# Fitting a minibinder to ribonuclease VapC

The site on ribonuclease VapC from Chloroflexota posed a problem of mixed chemistry. Hydrophobic isoleucine and leucine side chains lay among glutamates, an aspartate, arginines and histidines, so a binder had to cover greasy surface without depriving nearby charges of water or partners. All structures and outcomes here were model predictions, not laboratory measurements.

Target sequence: MARYLLDTNVLILHLRERRDITAMLEKWIRIHHLFISVVTRTEILAGMRPHEEKRTMELLESLDNIPIDGAIADRAGRLIYQYARRGVVLSLADALIAATALEHDLILVTTNPKHFPMPELALYPVE

Starting minibinder, 63 residues: MTAEEILKALGITHLQFAFMLFQPGYAEVDREAREKGLTPAEVEAKRQEVQERVHEKMLALFN

Predicted structure:
Amino acid sequence: MARYLLDTNVLILHLRERRDITAMLEKWIRIHHLFISVVTRTEILAGMRPHEEKRTMELLESLDNIPIDGAIADRAGRLIYQYARRGVVLSLADALIAATALEHDLILVTTNPKHFPMPELALYPVE
Amino acid sequence: MTAEEILKALGITHLQFAFMLFQPGYAEVDREAREKGLTPAEVEAKRQEVQERVHEKMLALFN
């Protein structure tokens, strides 16, 4: 039994009916604890089309949504600061998602593992 | 008939079933928050109780 944080692109692939992603989520929801950050919730809602709202909301509400609190905000800000000094620019969304995974001890499921260079962050890369 | 077989017969996915378990619990938290003026921390604690109950149910039904 694992605790997975799903990144935004994983949900987008599911909504676009990519069979391997949908099959993975269908298997995982039976056994694992599946989370999203409210950052992902925001990105999904911002990108949906009007006719997709019911299906989109049903997906978002089938998963555990983690709000951003002060501890997550502080960690994300420090990640951005620390990596900028090394010449690595983390987007705000990626920093908040990484900070959420770190604060809650989650495995980050991502299509873009190179966006998450932190050695302390547990990653599950997907294609 | 297992829970897995019932879902297949009804034509609903496991994610759709998880949503059906979450929605009544979240609706009750939202109703209580309005009626009692719950703080954001109290609402989050009650949502976490719903989340744990749903996870335990999914595990028990399908494993």

The binder, which served as the first lead, met the target mainly through its second and third helices. Helix 2 reached from target Glu26 and Ile29 to the stretch around Ser62, while helix 3 lay against target residues including Arg30, His32 and His33.

## 1. Phe19→Leu

Given Phe19→Leu, the model expected diminished binding. In binder helix 2, Phe19 had rested against target Glu58, Glu61 and Ser62. Leucine kept the glutamates but lost Ser62, suggesting that the broader ring covered this surface better. Elsewhere, binder Glu4 gained a salt bridge to target Arg30, and binder Leu15 lost its packing against target Glu26. The starting design remained the current lead.

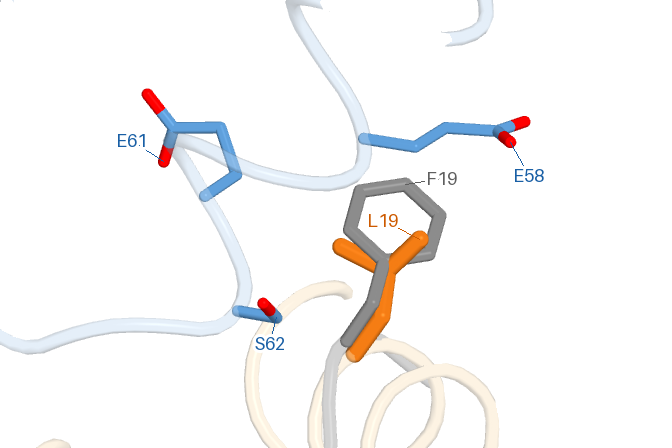
Phe19→Leu, with the old side chain in gray, the new one in orange, and target Glu58, Glu61 and Ser62 in blue. Only one of the repeated predictions is pictured each time, with dashes for its possible hydrogen bonds; the description keeps to bonds found in a majority of the models.

## 2. Leu15→Lys + Tyr26→Phe

The Leu15→Lys + Tyr26→Phe variant was predicted to bind far worse than the current lead. In helix 2, Leu15 had lain against target Glu26 and Ile29, while binder Tyr26 only grazed target Glu61 and Asp64. The variant could not be placed reliably. A charge beside hydrophobic Ile29 may have been costly, but neither edit was tested alone.

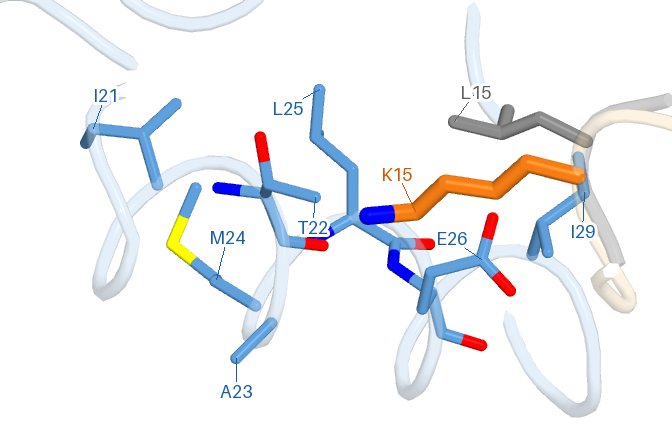
Leu15→Lys, overlaid on the earlier pose near target Leu25, Glu26 and Ile29.

## 3. Glu4→Trp + Ala18→His + Glu44→Tyr

Honestly, the Glu4→Trp + Ala18→His + Glu44→Tyr mutant looked like a large step backward in the model. The original residues, one per binder helix, had met target Arg30 (faintly), Ile29 and Pro67, respectively. Each edit introduced a bulky ring, but without a dependable complex their effects could not be separated.

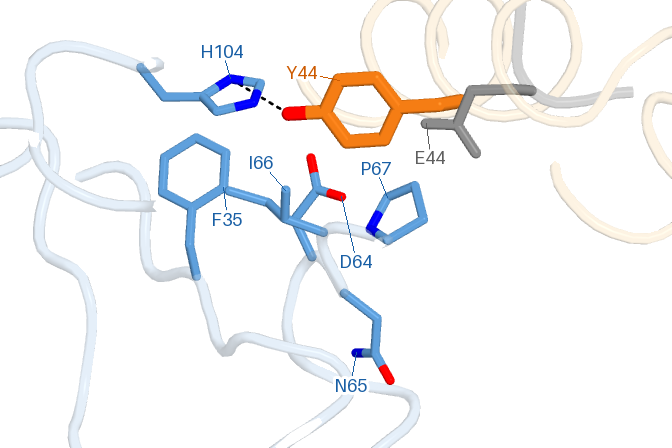
Glu44→Tyr beside target Asn65, Ile66 and Pro67.

## 4. Gln16→Lys + Phe22→Lys

Given Gln16→Lys + Phe22→Lys, the model expected greatly diminished binding. In helix 2, Gln16 had no lasting target contact, whereas Phe22 had covered target Ser62 and Leu63. Extra positive charge might seem suited to this acidic neighborhood, yet the pair yielded no trustworthy structure to show why it fared so poorly.

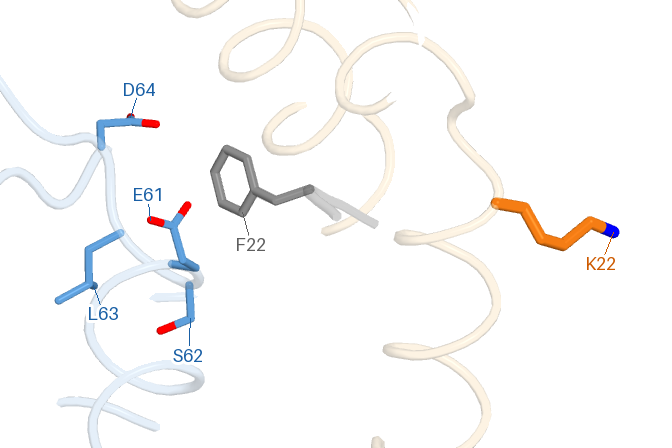
Phe22→Lys, superimposed on the earlier pose beside target Glu61, Ser62, Leu63 and Asp64.

## 5. Ala18→Leu + Phe19→Tyr + Glu52→Asp

The Ala18→Leu + Phe19→Tyr + Glu52→Asp variant was computed to bind far worse. Binder Ala18 had touched target Ile29, Phe19 had lain along the target helix bearing Glu58, and Glu52 in helix 3 had brushed target His33. Enlarging adjacent side chains may have crowded helix 2, though the new arrangement was too uncertain to confirm it.

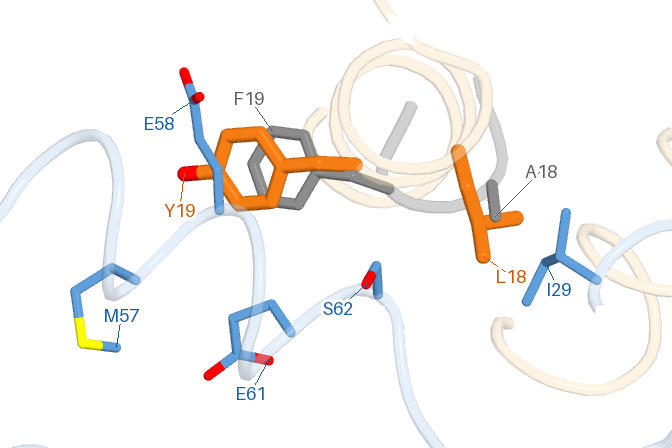
Phe19→Tyr and Ala18→Leu with target Ile29, Glu58, Glu61 and Ser62.

## 6. Ala18→Asn + Met58→Phe

The Ala18→Asn + Met58→Phe mutant looked like a major predicted setback. Binder Ala18 and Met58 had approached target Ile29 from helices 2 and 3. A polar amide and a rigid ring could each have disturbed that nonpolar packing, but no reliable pose distinguished the possibilities.

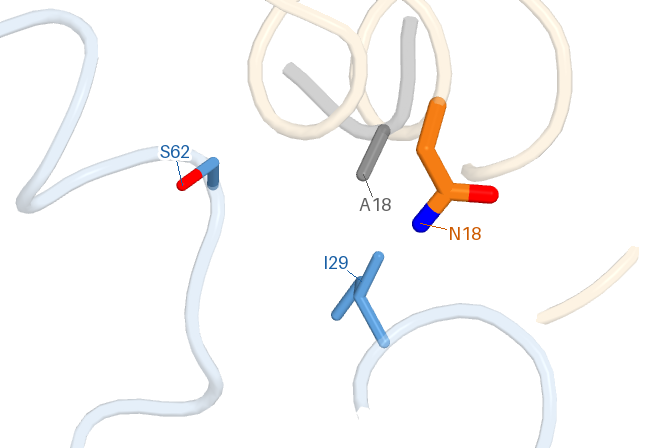
Ala18→Asn near target Ile29 and Ser62.

## 7. Ala18→Gly + Phe22→Asp + Tyr26→Thr

Given Ala18→Gly + Phe22→Asp + Tyr26→Thr, expected binding fell sharply, and the binder's placement became uncertain. All three edits trimmed helix 2 where it faced target Ile29 and the stretch from Glu61 to Asp64. Glycine also tends to loosen helices, and aspartate brought negative charge toward target acids, so several causes were plausible.

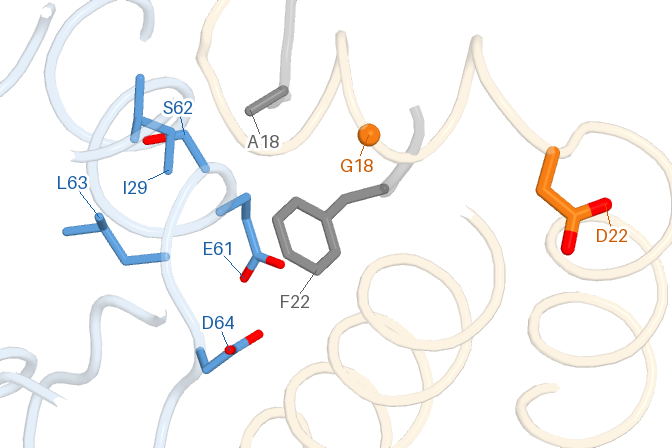
Phe22→Asp and Ala18→Gly, laid over the earlier pose with target Ile29, Glu61, Ser62 and Asp64.

## 8. Leu15→Phe + His55→Ser + Asn63→Ser

The Leu15→Phe + His55→Ser + Asn63→Ser variant was predicted to bind much worse. Binder Leu15 had met target Glu26 and Ile29, His55 in helix 3 had leaned on target His32 and His33, and the binder's terminal Asn63 had hydrogen-bonded to the backbone of target Arg30. The short serines perhaps could not reach those partners, although no credible complex emerged to check.

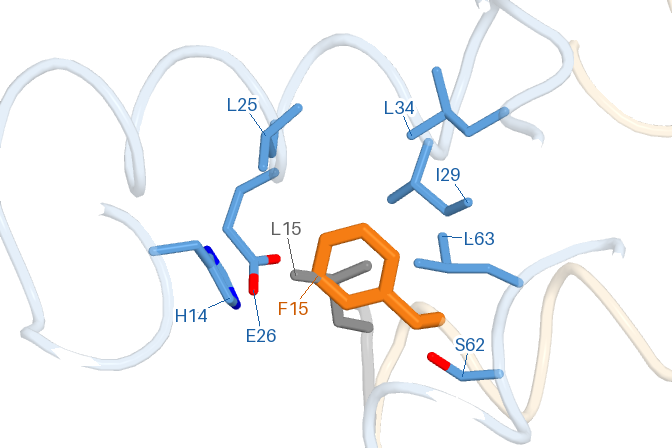
Leu15→Phe among target Leu25, Glu26, Ile29 and Leu63.

## 9. Ala18→Ile

Honestly, the Ala18→Ile mutant looked like a long step backward in predicted binding. Alanine's methyl group had sat against target Ile29, and with isoleucine the model found no convincing fit. More hydrophobic surface was therefore not enough. Branching close to the backbone may have left the side chain too little room.

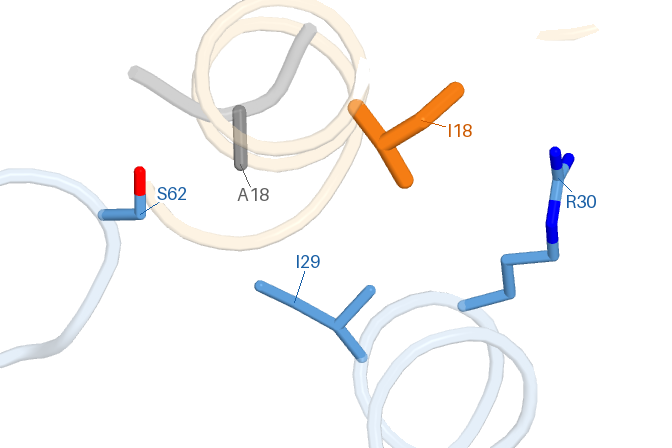
Ala18→Ile beside target Ile29, Arg30 and Ser62.

## 10. Leu15→Trp + Gln51→Asn + Glu52→His

Given Leu15→Trp + Gln51→Asn + Glu52→His, the model expected much weaker binding and offered no dependable pose. Tryptophan may have been too large for leucine's place against target Glu26 and Ile29. However, the helix 3 edits also altered Gln51, which had contacted target Asp64, and Glu52, which had skimmed target His33.

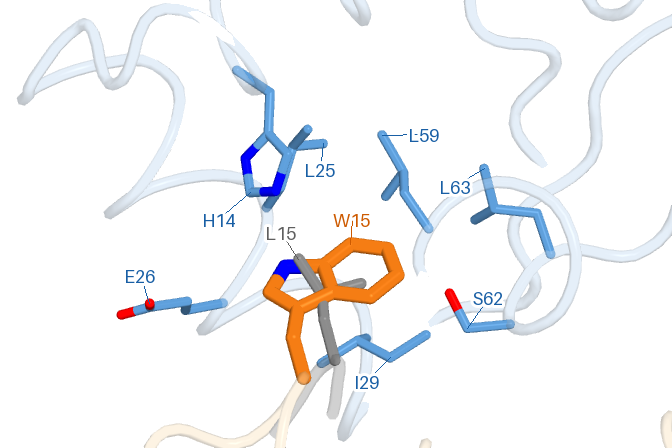
Leu15→Trp among target Leu25, Glu26, Ile29 and Leu59.

## 11. Phe22→Glu

The Phe22→Glu variant was modelled as binding far worse. The ring that had covered target Ser62 and Leu63 gave way to a carboxylate, and the complex became uncertain. Lost packing and repulsion from target Glu61 and Asp64 were reasonable suspects, consistent with the aspartate in design 7.

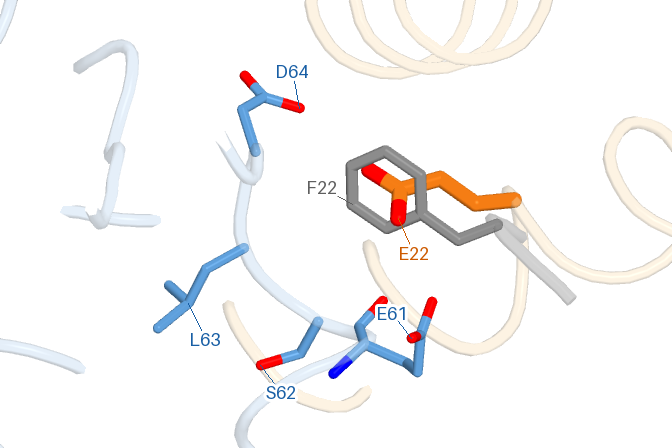
Phe22→Glu, overlaid on the earlier pose near target Glu61, Ser62, Leu63 and Asp64.

## 12. Thr13→Lys + Phe22→Tyr + Met58→Gln

The Thr13→Lys + Phe22→Tyr + Met58→Gln mutant looked like a severe loss in the calculation. Binder Thr13, in the loop before helix 2, had hydrogen-bonded to target Glu26. Its hydroxyl was now gone, and the other edits added polarity opposite target Leu63 and Ile29. With the new contacts unresolved, no single edit could be blamed.

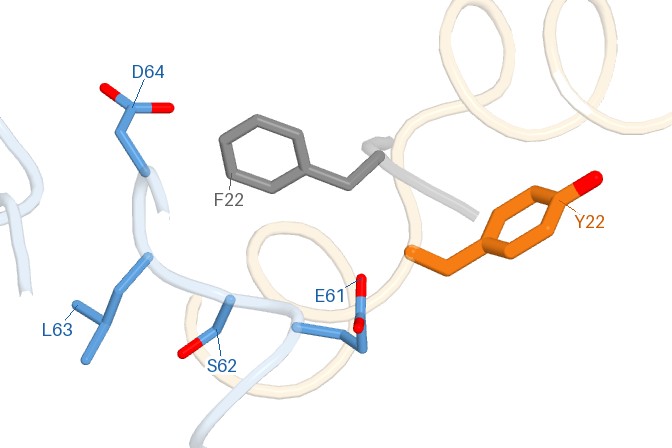
Phe22→Tyr, set onto the earlier pose beside target Ser62, Leu63 and Asp64.

## 13. Phe62→Trp

Given Phe62→Trp, the model expected greatly diminished binding. At the end of helix 3, Phe62 had rested against target Arg30 and made a backbone hydrogen bond with it. Tryptophan often pairs well with arginine, but here it gave no reliable pose, perhaps because the larger ring did not fit. The starting design was still the current lead.

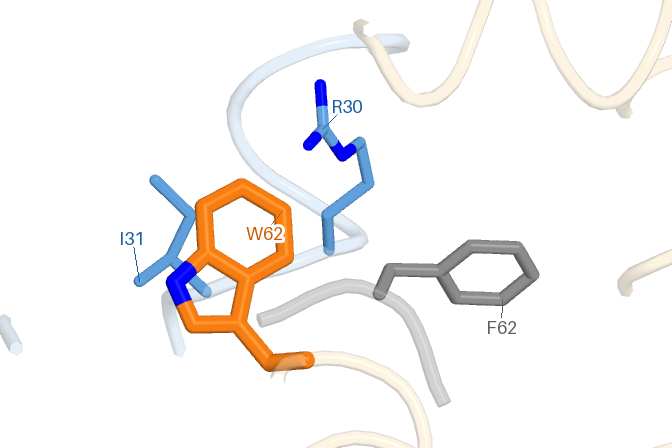
Phe62→Trp, superimposed on the earlier pose with target Arg30 and Ile31.

## 14. Ala18→Lys

The Ala18→Lys variant was predicted to bind the target better. Lysine kept the contact with target Ile29 and added a salt bridge to target Asp64. Its flexible, unbranched chain apparently fitted where isoleucine had not, while carrying a positive charge out to the acid.

Binder Glu4 also gained a salt bridge to target Arg30, binder Phe22 reached target Glu61, and binder Leu15 traded packing against target Glu26 for Ser62. This design became the current lead.

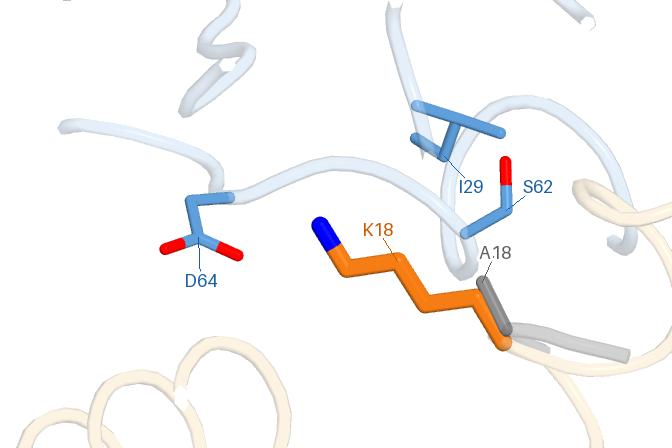
Ala18→Lys with target Ile29, Ser62 and Asp64.

## 15. Gln48→Glu

Honestly, the Gln48→Glu mutant looked like a large predicted step backward from the current lead. Gln48 in helix 3 had no persistent target partner, and the variant could not be placed with confidence. The contacts did not explain the result.

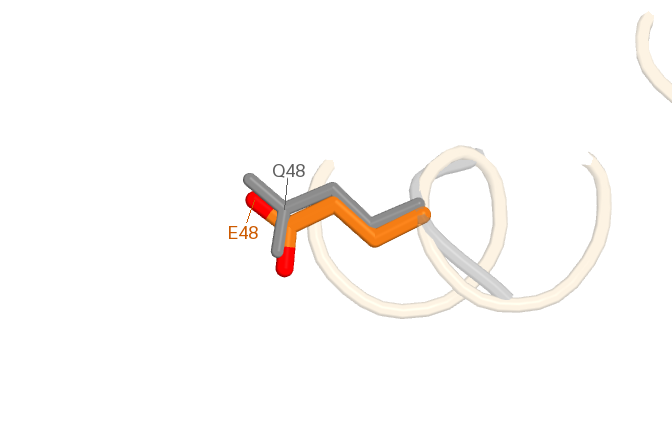
Gln48→Glu, overlaid on the earlier pose, with no target residue close enough to draw.

## 16. Gln51→Gly

Given Gln51→Gly, the model expected binding far below that of the current lead. Gln51 had lain against target Asp64, and no trustworthy complex remained after the edit. Glycine removed that side chain and may have loosened helix 3, a change this particular sequence seemed unable to absorb.

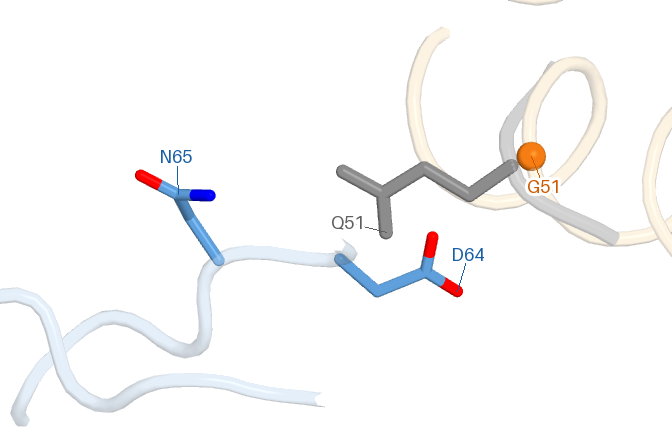
Gln51→Gly, laid over the earlier pose near target Asp64 and Asn65.

## 17. Phe19→Tyr + Phe22→Arg

The Phe19→Tyr + Phe22→Arg variant was computed to bind far worse. In the current lead, both rings had contacted target Glu61 and Ser62. The added hydroxyl may have fitted poorly, or arginine may have repelled binder Lys18 one turn away, but the pose was too uncertain to decide. Only Ala18→Lys was carried forward.

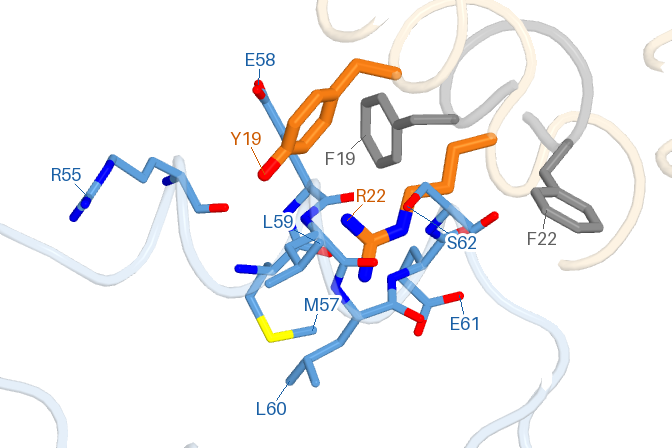
Phe22→Arg and Phe19→Tyr, set onto the earlier pose beside target Glu58, Glu61 and Ser62.

## 18. Pro24→Ala + Ala41→Glu + Gln51→Gly

The Pro24→Ala + Ala41→Glu + Gln51→Gly mutant looked like an improvement in the model. Binder positions 24 and 41 had no regular target contact before or after, and Gly51 only grazed target His33 and Asp64. Binder Leu15, Lys18 and Phe22 gained packing against target Leu59, Ser62 and Leu63, respectively. Meanwhile, Lys18 lost its salt bridge, and binder His14 and Glu44 lost touch with target Ile29 and Pro67.

Since Gln51→Gly alone had fared badly, one or both companion edits presumably changed its context. Replacing proline may have steadied helix 2, but no design isolated that effect. All three edits entered the current lead.

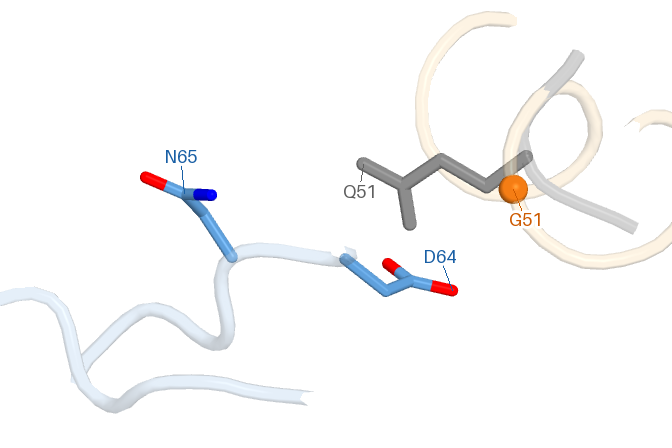
Gln51→Gly beside target Asp64 and Asn65.

## 19. Lys18→Ala + Phe22→Lys

Given Lys18→Ala + Phe22→Lys, the model expected improved binding. The restored Ala18 kept target Ile29 but gave up lysine's packing against target Ser62 and its hydrogen bond to that residue's backbone. Binder Lys22 now made both and formed a salt bridge with target Asp64, though the ring's contacts with target Glu61 and Leu63 disappeared. Binder His55 gained a hydrogen bond to the backbone of target His32, binder Glu44 recovered target Pro67, and binder Leu15 exchanged packing against target Leu59 for Glu26.

In effect, the lysine had moved one helical turn. Phe22→Lys had fared far worse in design 4, so its value probably depended on retaining binder Gln16, on the edits from design 18, or on both. This pair was kept.

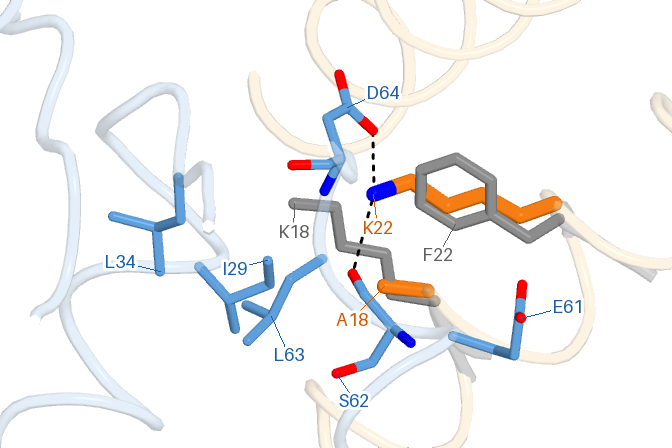
Phe22→Lys and Lys18→Ala with target Ile29, Ser62, Leu63 and Asp64.

## What this target wanted from a binder

Design 19 was the best overall, with a confidently modelled interface and predicted binding far better than at the start. Its net edits were Phe22→Lys + Pro24→Ala + Ala41→Glu + Gln51→Gly.

Final sequence: MTAEEILKALGITHLQFAFMLKQAGYAEVDREAREKGLTPEEVEAKRQEVGERVHEKMLALFN

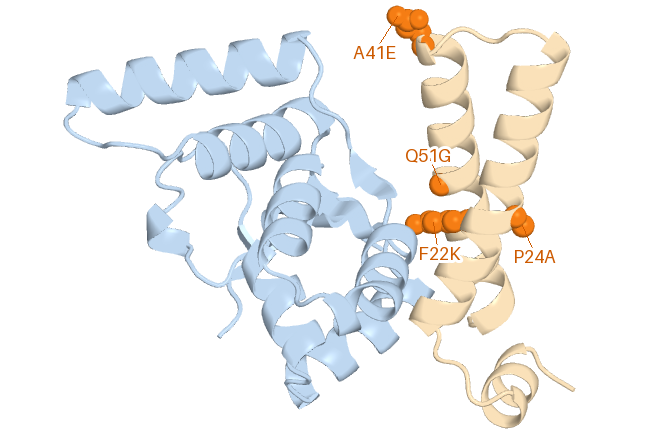
The final complex, with the target in pale blue, the binder in pale orange, and side chains that differ from the start as orange spheres.

The predictions favored a binder that hydrogen-bonded to target Glu26 through Thr13, His14 and the Leu15 backbone, and surrounded target Ile29 with nonpolar Leu15, Ala18 and Met58. They preferred phenylalanine to leucine at binder position 19 and to tryptophan at 62. They also favored a lysine near target Ser62 and Asp64, best placed at position 22 in the final background.

In the best model, binder Glu52 formed a salt bridge with target Arg3, binder His55 and Asn63 hydrogen-bonded to the target backbone, and binder Glu44 and Leu59 met target Pro67 and Met1. None of these was edited alone, so their individual importance remained open.

The predictions disfavored acids at binder positions 22 and 48, isoleucine at 18, and glycine at 51 without its companion edits. Charged or aromatic replacements for Leu15 also fared poorly, though they were tried only in combinations. The favored lysine at 22 and the glycine at 51 each appeared in both improved and much poorer designs, so their predicted value depended on the sequence around them.